# Nanobody substitutions against a dinitrogenase iron-molybdenum cofactor biosynthesis domain

A glutamate on a β-strand marked the binding site, close to a patch of isoleucine, tyrosine and leucine side chains. The target was a dinitrogenase iron-molybdenum cofactor biosynthesis domain-containing protein from Bacillota, possibly a single domain of it, and the binder was a 124-residue nanobody. All structures and binding outcomes here were computed, with no measured affinities behind them.

Target sequence: MMRIAIPLADGDVAPHVGHCRSYLIADVEDGKVVHTEEVANPGHGPGGPPPVFLANQGVNLVLAWGIPQHARELFRRHGVEYIVGCHGEARRVLQDYLAGTLKLTDQGLEGDGCSCH

Starting nanobody: EVQLLESGGGEVQPGGSLRLSCAASGFTVSDYYMSWYRQAPGKQREWVSYIGVAPKTYYAESVKGRFTISRDNAKNTLYLQMSSLRAEDTAVYYCAKADYMAAGGPVNEANLVWGQGTLVTVKP

Co-folded model of the target and the binder:
């Protein structure tokens, strides 16, 4: 079983992995989604910074548009894989990833924390 | 421009060891899924090993326990440490850059960026 997280902005992949209200959490077995839920982003709450929070949720893989370097380091430290450059409708991104047809954008590689308040 | 340059191949006795290197330019190795493939004479190219960003490592069953994939981020270089080499390991070894590894295994080879290869010969 694999657990995948996607940061959400109105059903789309959020531009920044940590600047979102919620994450789409999907459980995958044998290449098929067996469960999904939307989990609120606690922000600066007791869950810690977003990479630590997601690791504690049992997330194995993050599909995101942008991930800043310090978050990449935290994901790596906690053994969480990530893919940058994911954009568009989050559930479509999930299905395309599982099908091996997901296409990534160059614009998400740096993952700066744009002024998306 | 993305470029991958393999080195470290050569002739080795059975049971011997070699370390292959893949110097990368045009991208940061630690941000991508990187892999090793090999092609023996007269055979189709086959996947050998894969390293994710965390890094999580994966191996073909035929090399598990004998080969170790790794990277050196300061040198922007991917490695394949090979030990307990056998005649059937004789092949041209390629490194490849992938955007990701699909849930069902290695991505479509058409989406990989390939190096030129380095020859490993294990003497009979």

Residues are numbered sequentially along each chain, not by an antibody scheme. Each round began from the current lead, initially the starting nanobody.

## Round 1: Y100R

Following Y100R, the nanobody was predicted to bind more weakly. In CDR3, Y100 had packed against target I83, Y97, L102 and L104 and hydrogen-bonded to the backbone of G100 and L102. The arginine variant could not be placed reliably, perhaps because a flexible, charged side chain suited this hydrophobic patch poorly.

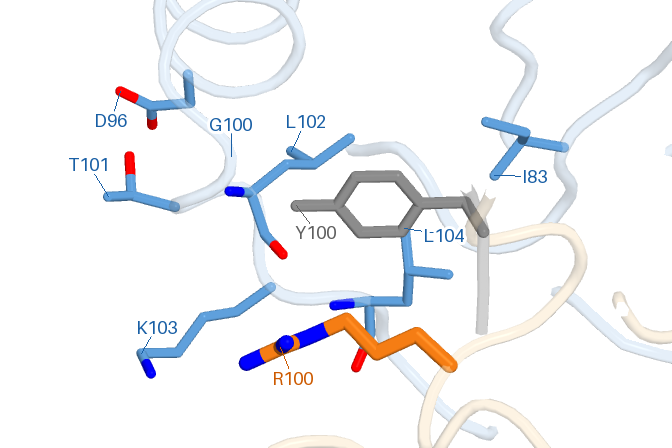
Y100R laid onto the earlier pose near target I83, L102 and L104, with the old side chain gray, the new one orange and target residues blue. The close-ups each come from a single predicted structure, whose polar contacts are dashed; the discussion ignores those that don't recur across predictions.

## Round 2: Y100L

Modeling suggested that Y100L loosened binding relative to the current lead. Leucine kept the position hydrophobic, but lacked the ring and hydroxyl that tyrosine had presented to the target. No dependable binding geometry emerged, which suggested that hydrophobicity alone was not enough.

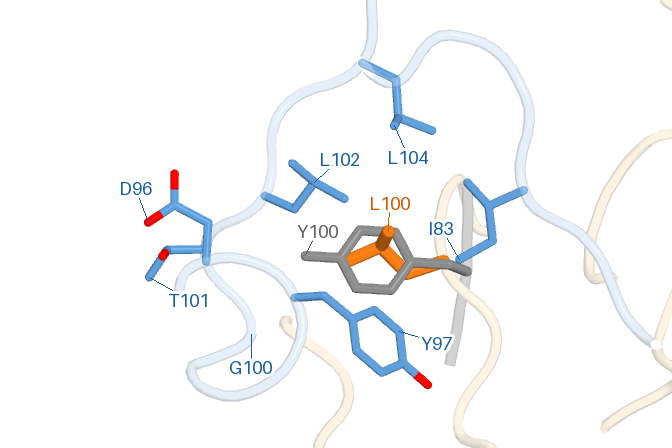
Y100L beside target I83, Y97, L102 and L104.

## Round 3: A54R

Against the current lead, A54R was predicted to be the weaker binder. In CDR2, A54 had rested against target G79 and E81 and made a backbone hydrogen bond to E81. Arginine could in principle pair with that glutamate, but the variant's placement was uncertain. Its bulk may have hindered the close approach of the chains.

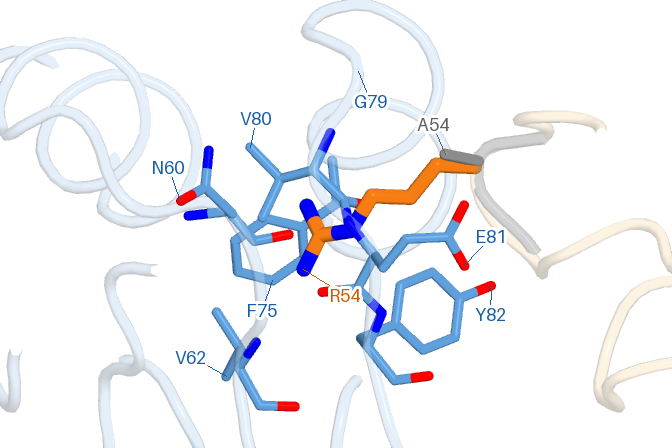
A54R laid onto the earlier pose near target G79, V80 and E81.

## Round 4: A54K

Introducing A54K brought a decline in predicted binding. Alanine's close fit at target G79 and E81 gave way to a complex too uncertain to interpret. As with arginine, a positive charge apparently did not compensate for a long side chain here.

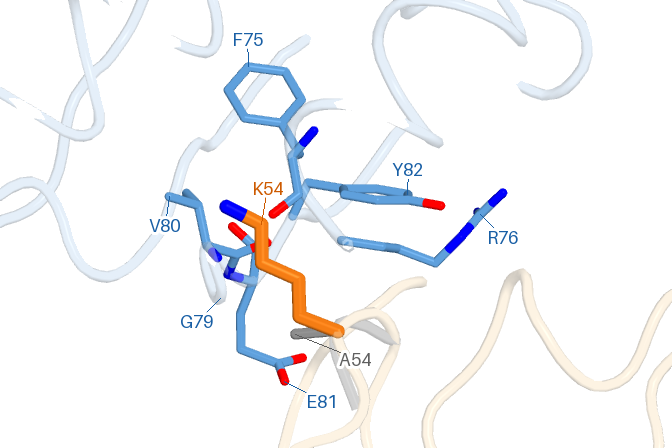
A54K laid onto the earlier pose near target R76, G79 and E81.

## Round 5: Y33F+V53I

Given Y33F+V53I, the nanobody was expected to bind worse. Y33 in CDR1 had hydrogen-bonded to target E81, while V53 in CDR2 had made a backbone hydrogen bond to E81 and lain against E81 and Y82. The variant had no trustworthy pose. Losing the tyrosine hydroxyl was a plausible cause, but the substitutions were not tested separately.

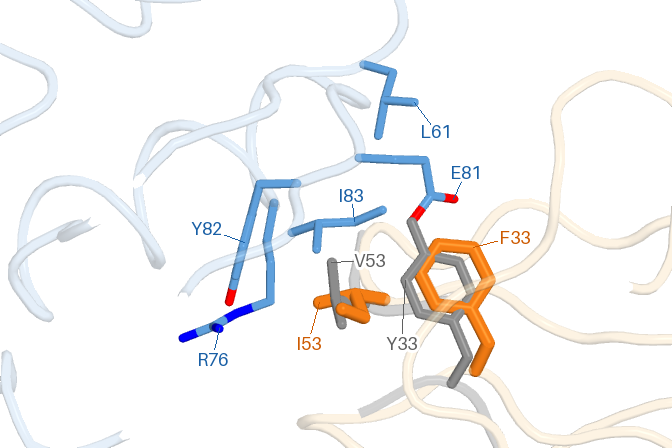
Y33F+V53I beside target E81, Y82 and I83.

## Round 6: V53A+Y100A

After V53A+Y100A, modeled binding was weaker. Both substitutions cut a packing side chain down to a methyl group, one facing target E81 and Y82, the other facing the hydrophobic patch. Less buried surface could explain the result, though the new contacts were unresolved and neither change could be singled out.

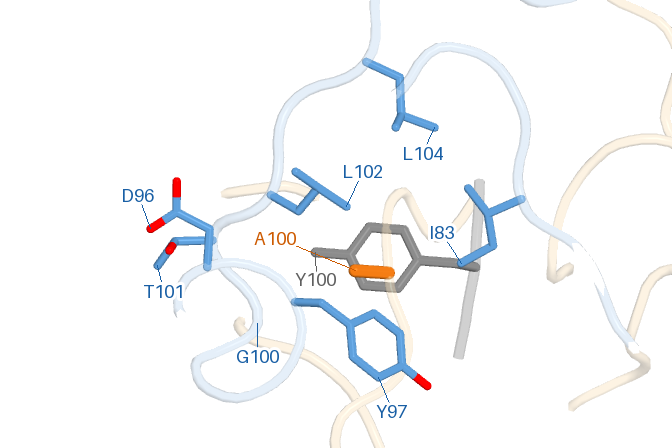
Y100A beside target I83, Y97, L102 and L104.

## Round 7: Y100F+A102L

The calculations suggested that Y100F+A102L loosened binding, so the starting nanobody remained the current lead. Phenylalanine kept the ring but had no hydroxyl to offer the backbone of target G100 and L102. Leucine enlarged a CDR3 residue that had only grazed target Y97 and G100. Without a reliable pose, lost hydrogen bonding could not be distinguished from crowding.

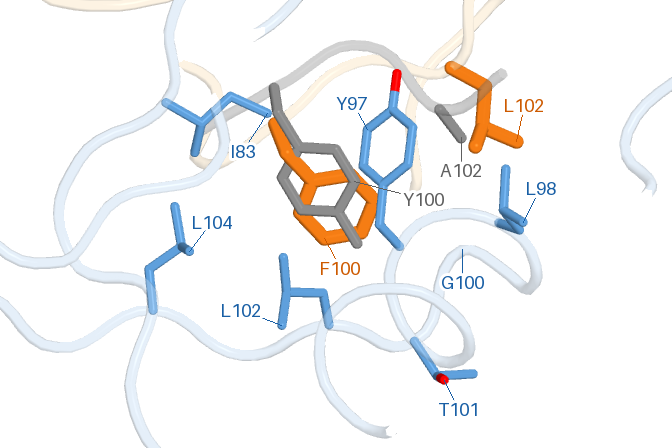
Y100F+A102L beside target I83, Y97, L98 and G100.

## Round 8: A102V

Compared with the current lead, A102V was predicted to be the stronger binder, and it was carried forward. Where alanine had scarcely reached the target, valine packed against helix residues Y97 and L98, probably burying more nonpolar surface. Farther along CDR3, P106 gained contact with target A99, and N108 hydrogen-bonded to the backbone of target G100.

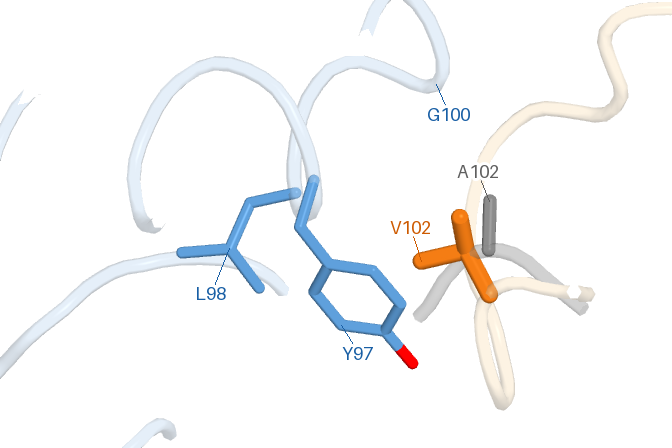
A102V beside target Y97, L98 and G100.

## Round 9: Y100M

Introducing Y100M caused a large decline in predicted binding. Tyrosine's packing and hydrogen bonds in the hydrophobic patch were replaced by no well-defined interface. Methionine is nonpolar but flexible and has no hydroxyl, and the newly added V102 evidently could not make up the difference.

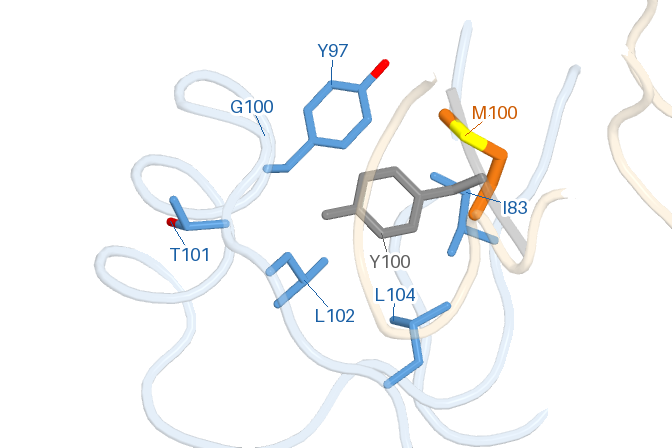
Y100M laid onto the earlier pose near target I83, Y97, L102 and L104.

## Round 10: V53R+P106R

With V53R+P106R, the nanobody was expected to bind far better, and both substitutions joined A102V in the current lead. R53 kept the backbone hydrogen bond to target E81 and the packing on Y82, and added a hydrogen bond to the Y82 backbone. Nanobody Y33 also settled against E81.

In CDR3, R106 only brushed target L98, A99 and G100, whereas proline had packed on A99, and nanobody N108 lost its bond to G100. The contacts pointed toward a firmer hold on the target strand, but this paired change could not apportion the gain.

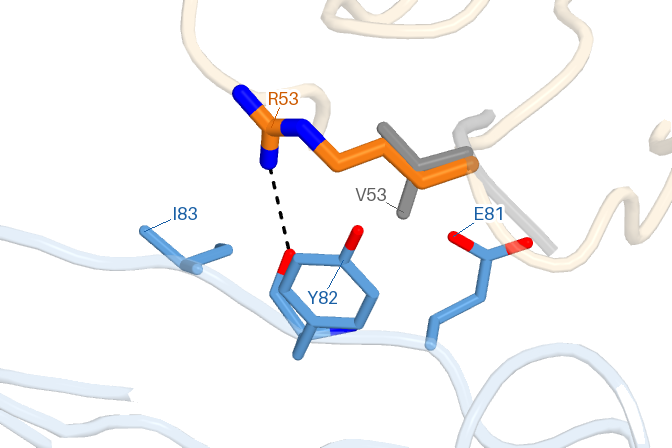
V53R beside target E81, Y82 and I83.

## Round 11: A103P

Following A103P, the nanobody bound more strongly in the prediction, and the substitution was kept. In the current lead, this CDR3 alanine had made only glancing contact with target Y97, whereas proline packed against target M2. Nanobody Y33 gained a hydrogen bond to the backbone of target Y82, while nanobody Y100 lost packing on target G100. Proline may have helped by adding nonpolar contact and stiffening the loop.

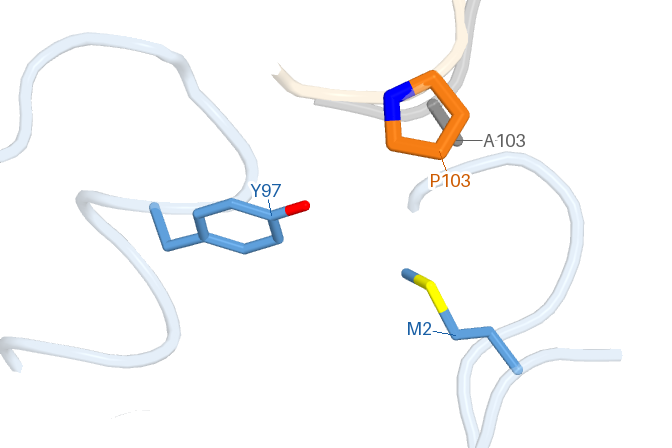
A103P beside target M2 and Y97.

## Round 12: A54L

The modeled complex suggested that A54L greatly loosened binding. Leucine reached target R76 and V80 as well as G79 and E81, but the backbone hydrogen bond to E81 disappeared. Nanobody Y33 lost its bond to target Y82 and its packing on I83, and nanobody K56 came away from target G79. As with arginine and lysine, the extra bulk seemed to interfere with seating along the strand.

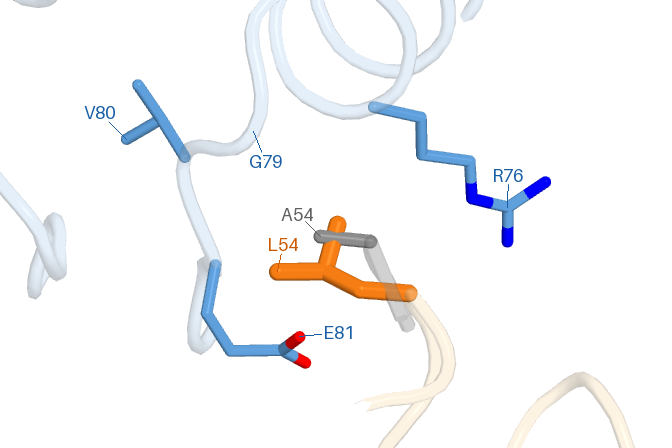
A54L beside target R76, G79, V80 and E81.

## Round 13: A54R+Y100L

Versus the current lead, A54R+Y100L was predicted to be a much weaker binder. It replaced both the small residue beside target E81 and the tyrosine in the hydrophobic patch, leaving no credible arrangement of the complex. Each substitution had been unfavorable alone, and the changes accumulated since did not rescue the pair.

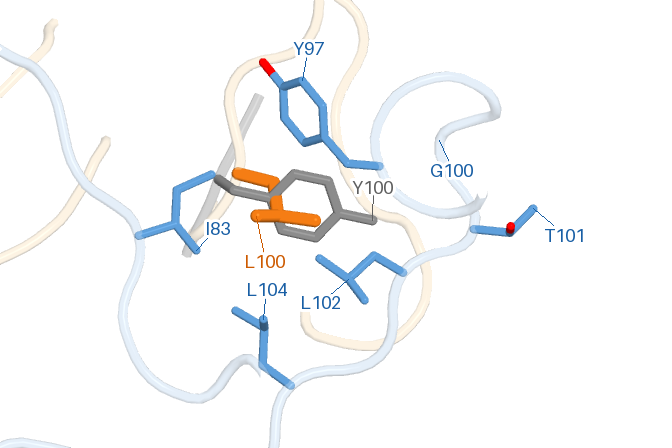
Y100L beside target I83, Y97, L102 and L104.

## Round 14: R53S

Introducing R53S gave a steep decline in computed binding. Serine retained arginine's contacts with target E81 and Y82 and added a hydrogen bond to E81. Nanobody D31 gained a salt bridge with target R72 and a hydrogen bond to Y82.

However, nanobody Y33 lost its packing on target E81 and I83 and its bond to the Y82 backbone, and nanobody R71 came close to the like-charged target R76. Those costs apparently outweighed the new polar contacts, suggesting that arginine had helped position its neighbors.

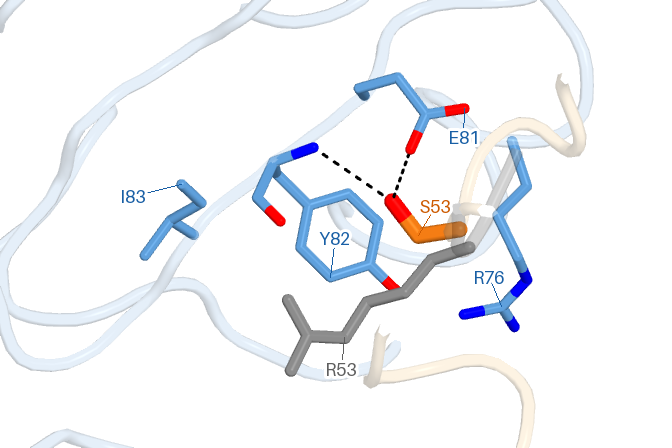
R53S beside target R76, E81, Y82 and I83.

## Round 15: R53I+Y100Q

Given R53I+Y100Q, the nanobody was expected to bind far worse. I53 packed against target R76, E81 and Y82 but lacked the bond to the Y82 backbone. Q100 still met target I83 and L104 and bonded to the L102 backbone, but gave up packing on Y97 and L102 and the bond to G100.

The pose also shifted. Nanobody K56 lost packing on target G79 and E81, and V102 left target Y97. New contacts from nanobody D31, V102 and P103 to target Y82, G100 and L98, respectively, seemingly did not compensate. Either substitution, or both, could have been responsible.

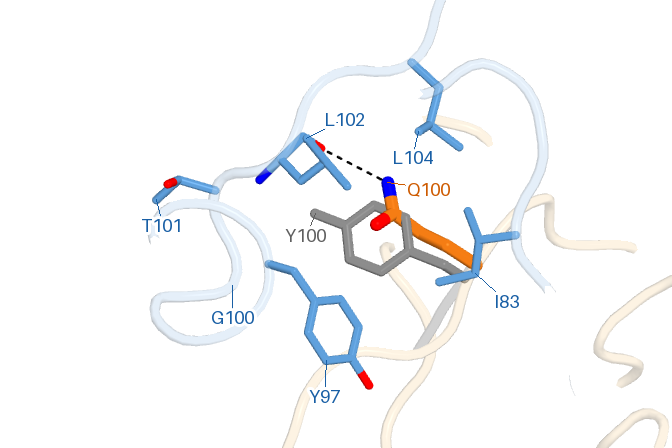
Y100Q beside target I83, Y97, L102 and L104.

## V53R+A102V+A103P+P106R

The best design overall carried V53R+A102V+A103P+P106R. It was predicted to bind far better than the start, with a confidently modeled interface.

Final nanobody: EVQLLESGGGEVQPGGSLRLSCAASGFTVSDYYMSWYRQAPGKQREWVSYIGRAPKTYYAESVKGRFTISRDNAKNTLYLQMSSLRAEDTAVYYCAKADYMVPGGRVNEANLVWGQGTLVTVKP

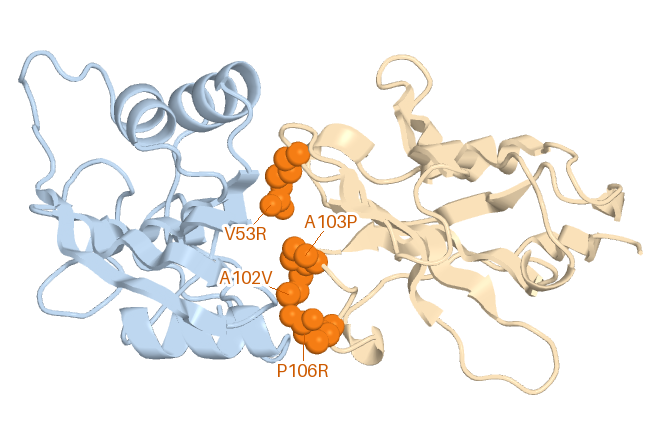
The final complex, with the target pale blue, the nanobody pale orange and the side chains of V53R+A102V+A103P+P106R as orange spheres.

## What this target wants from a binder

Along the target strand from E81 to I83, the predictions favored close backbone hydrogen bonding from nanobody positions 53, 54 and 56. The preferred arrangement had arginine at 53, a small alanine at 54 and a tyrosine at 33 that both packed and hydrogen-bonded.

At the hydrophobic patch, they favored tyrosine at nanobody position 100, combining a broad ring with a hydrogen-bonding hydroxyl. Compact nonpolar residues extended this contact, with valine at 102 against target Y97 and L98 and proline at 103 against target M2. In the final model, nanobody M101 made a backbone hydrogen bond to target Y97 and R106 bonded to the backbone of target L98, though neither contribution was isolated.

The predictions argued against replacing Y100, enlarging A54 or shortening R53 to serine. Extra contacts were a poor trade when they came with Y33 losing its packing and backbone bond along the target strand.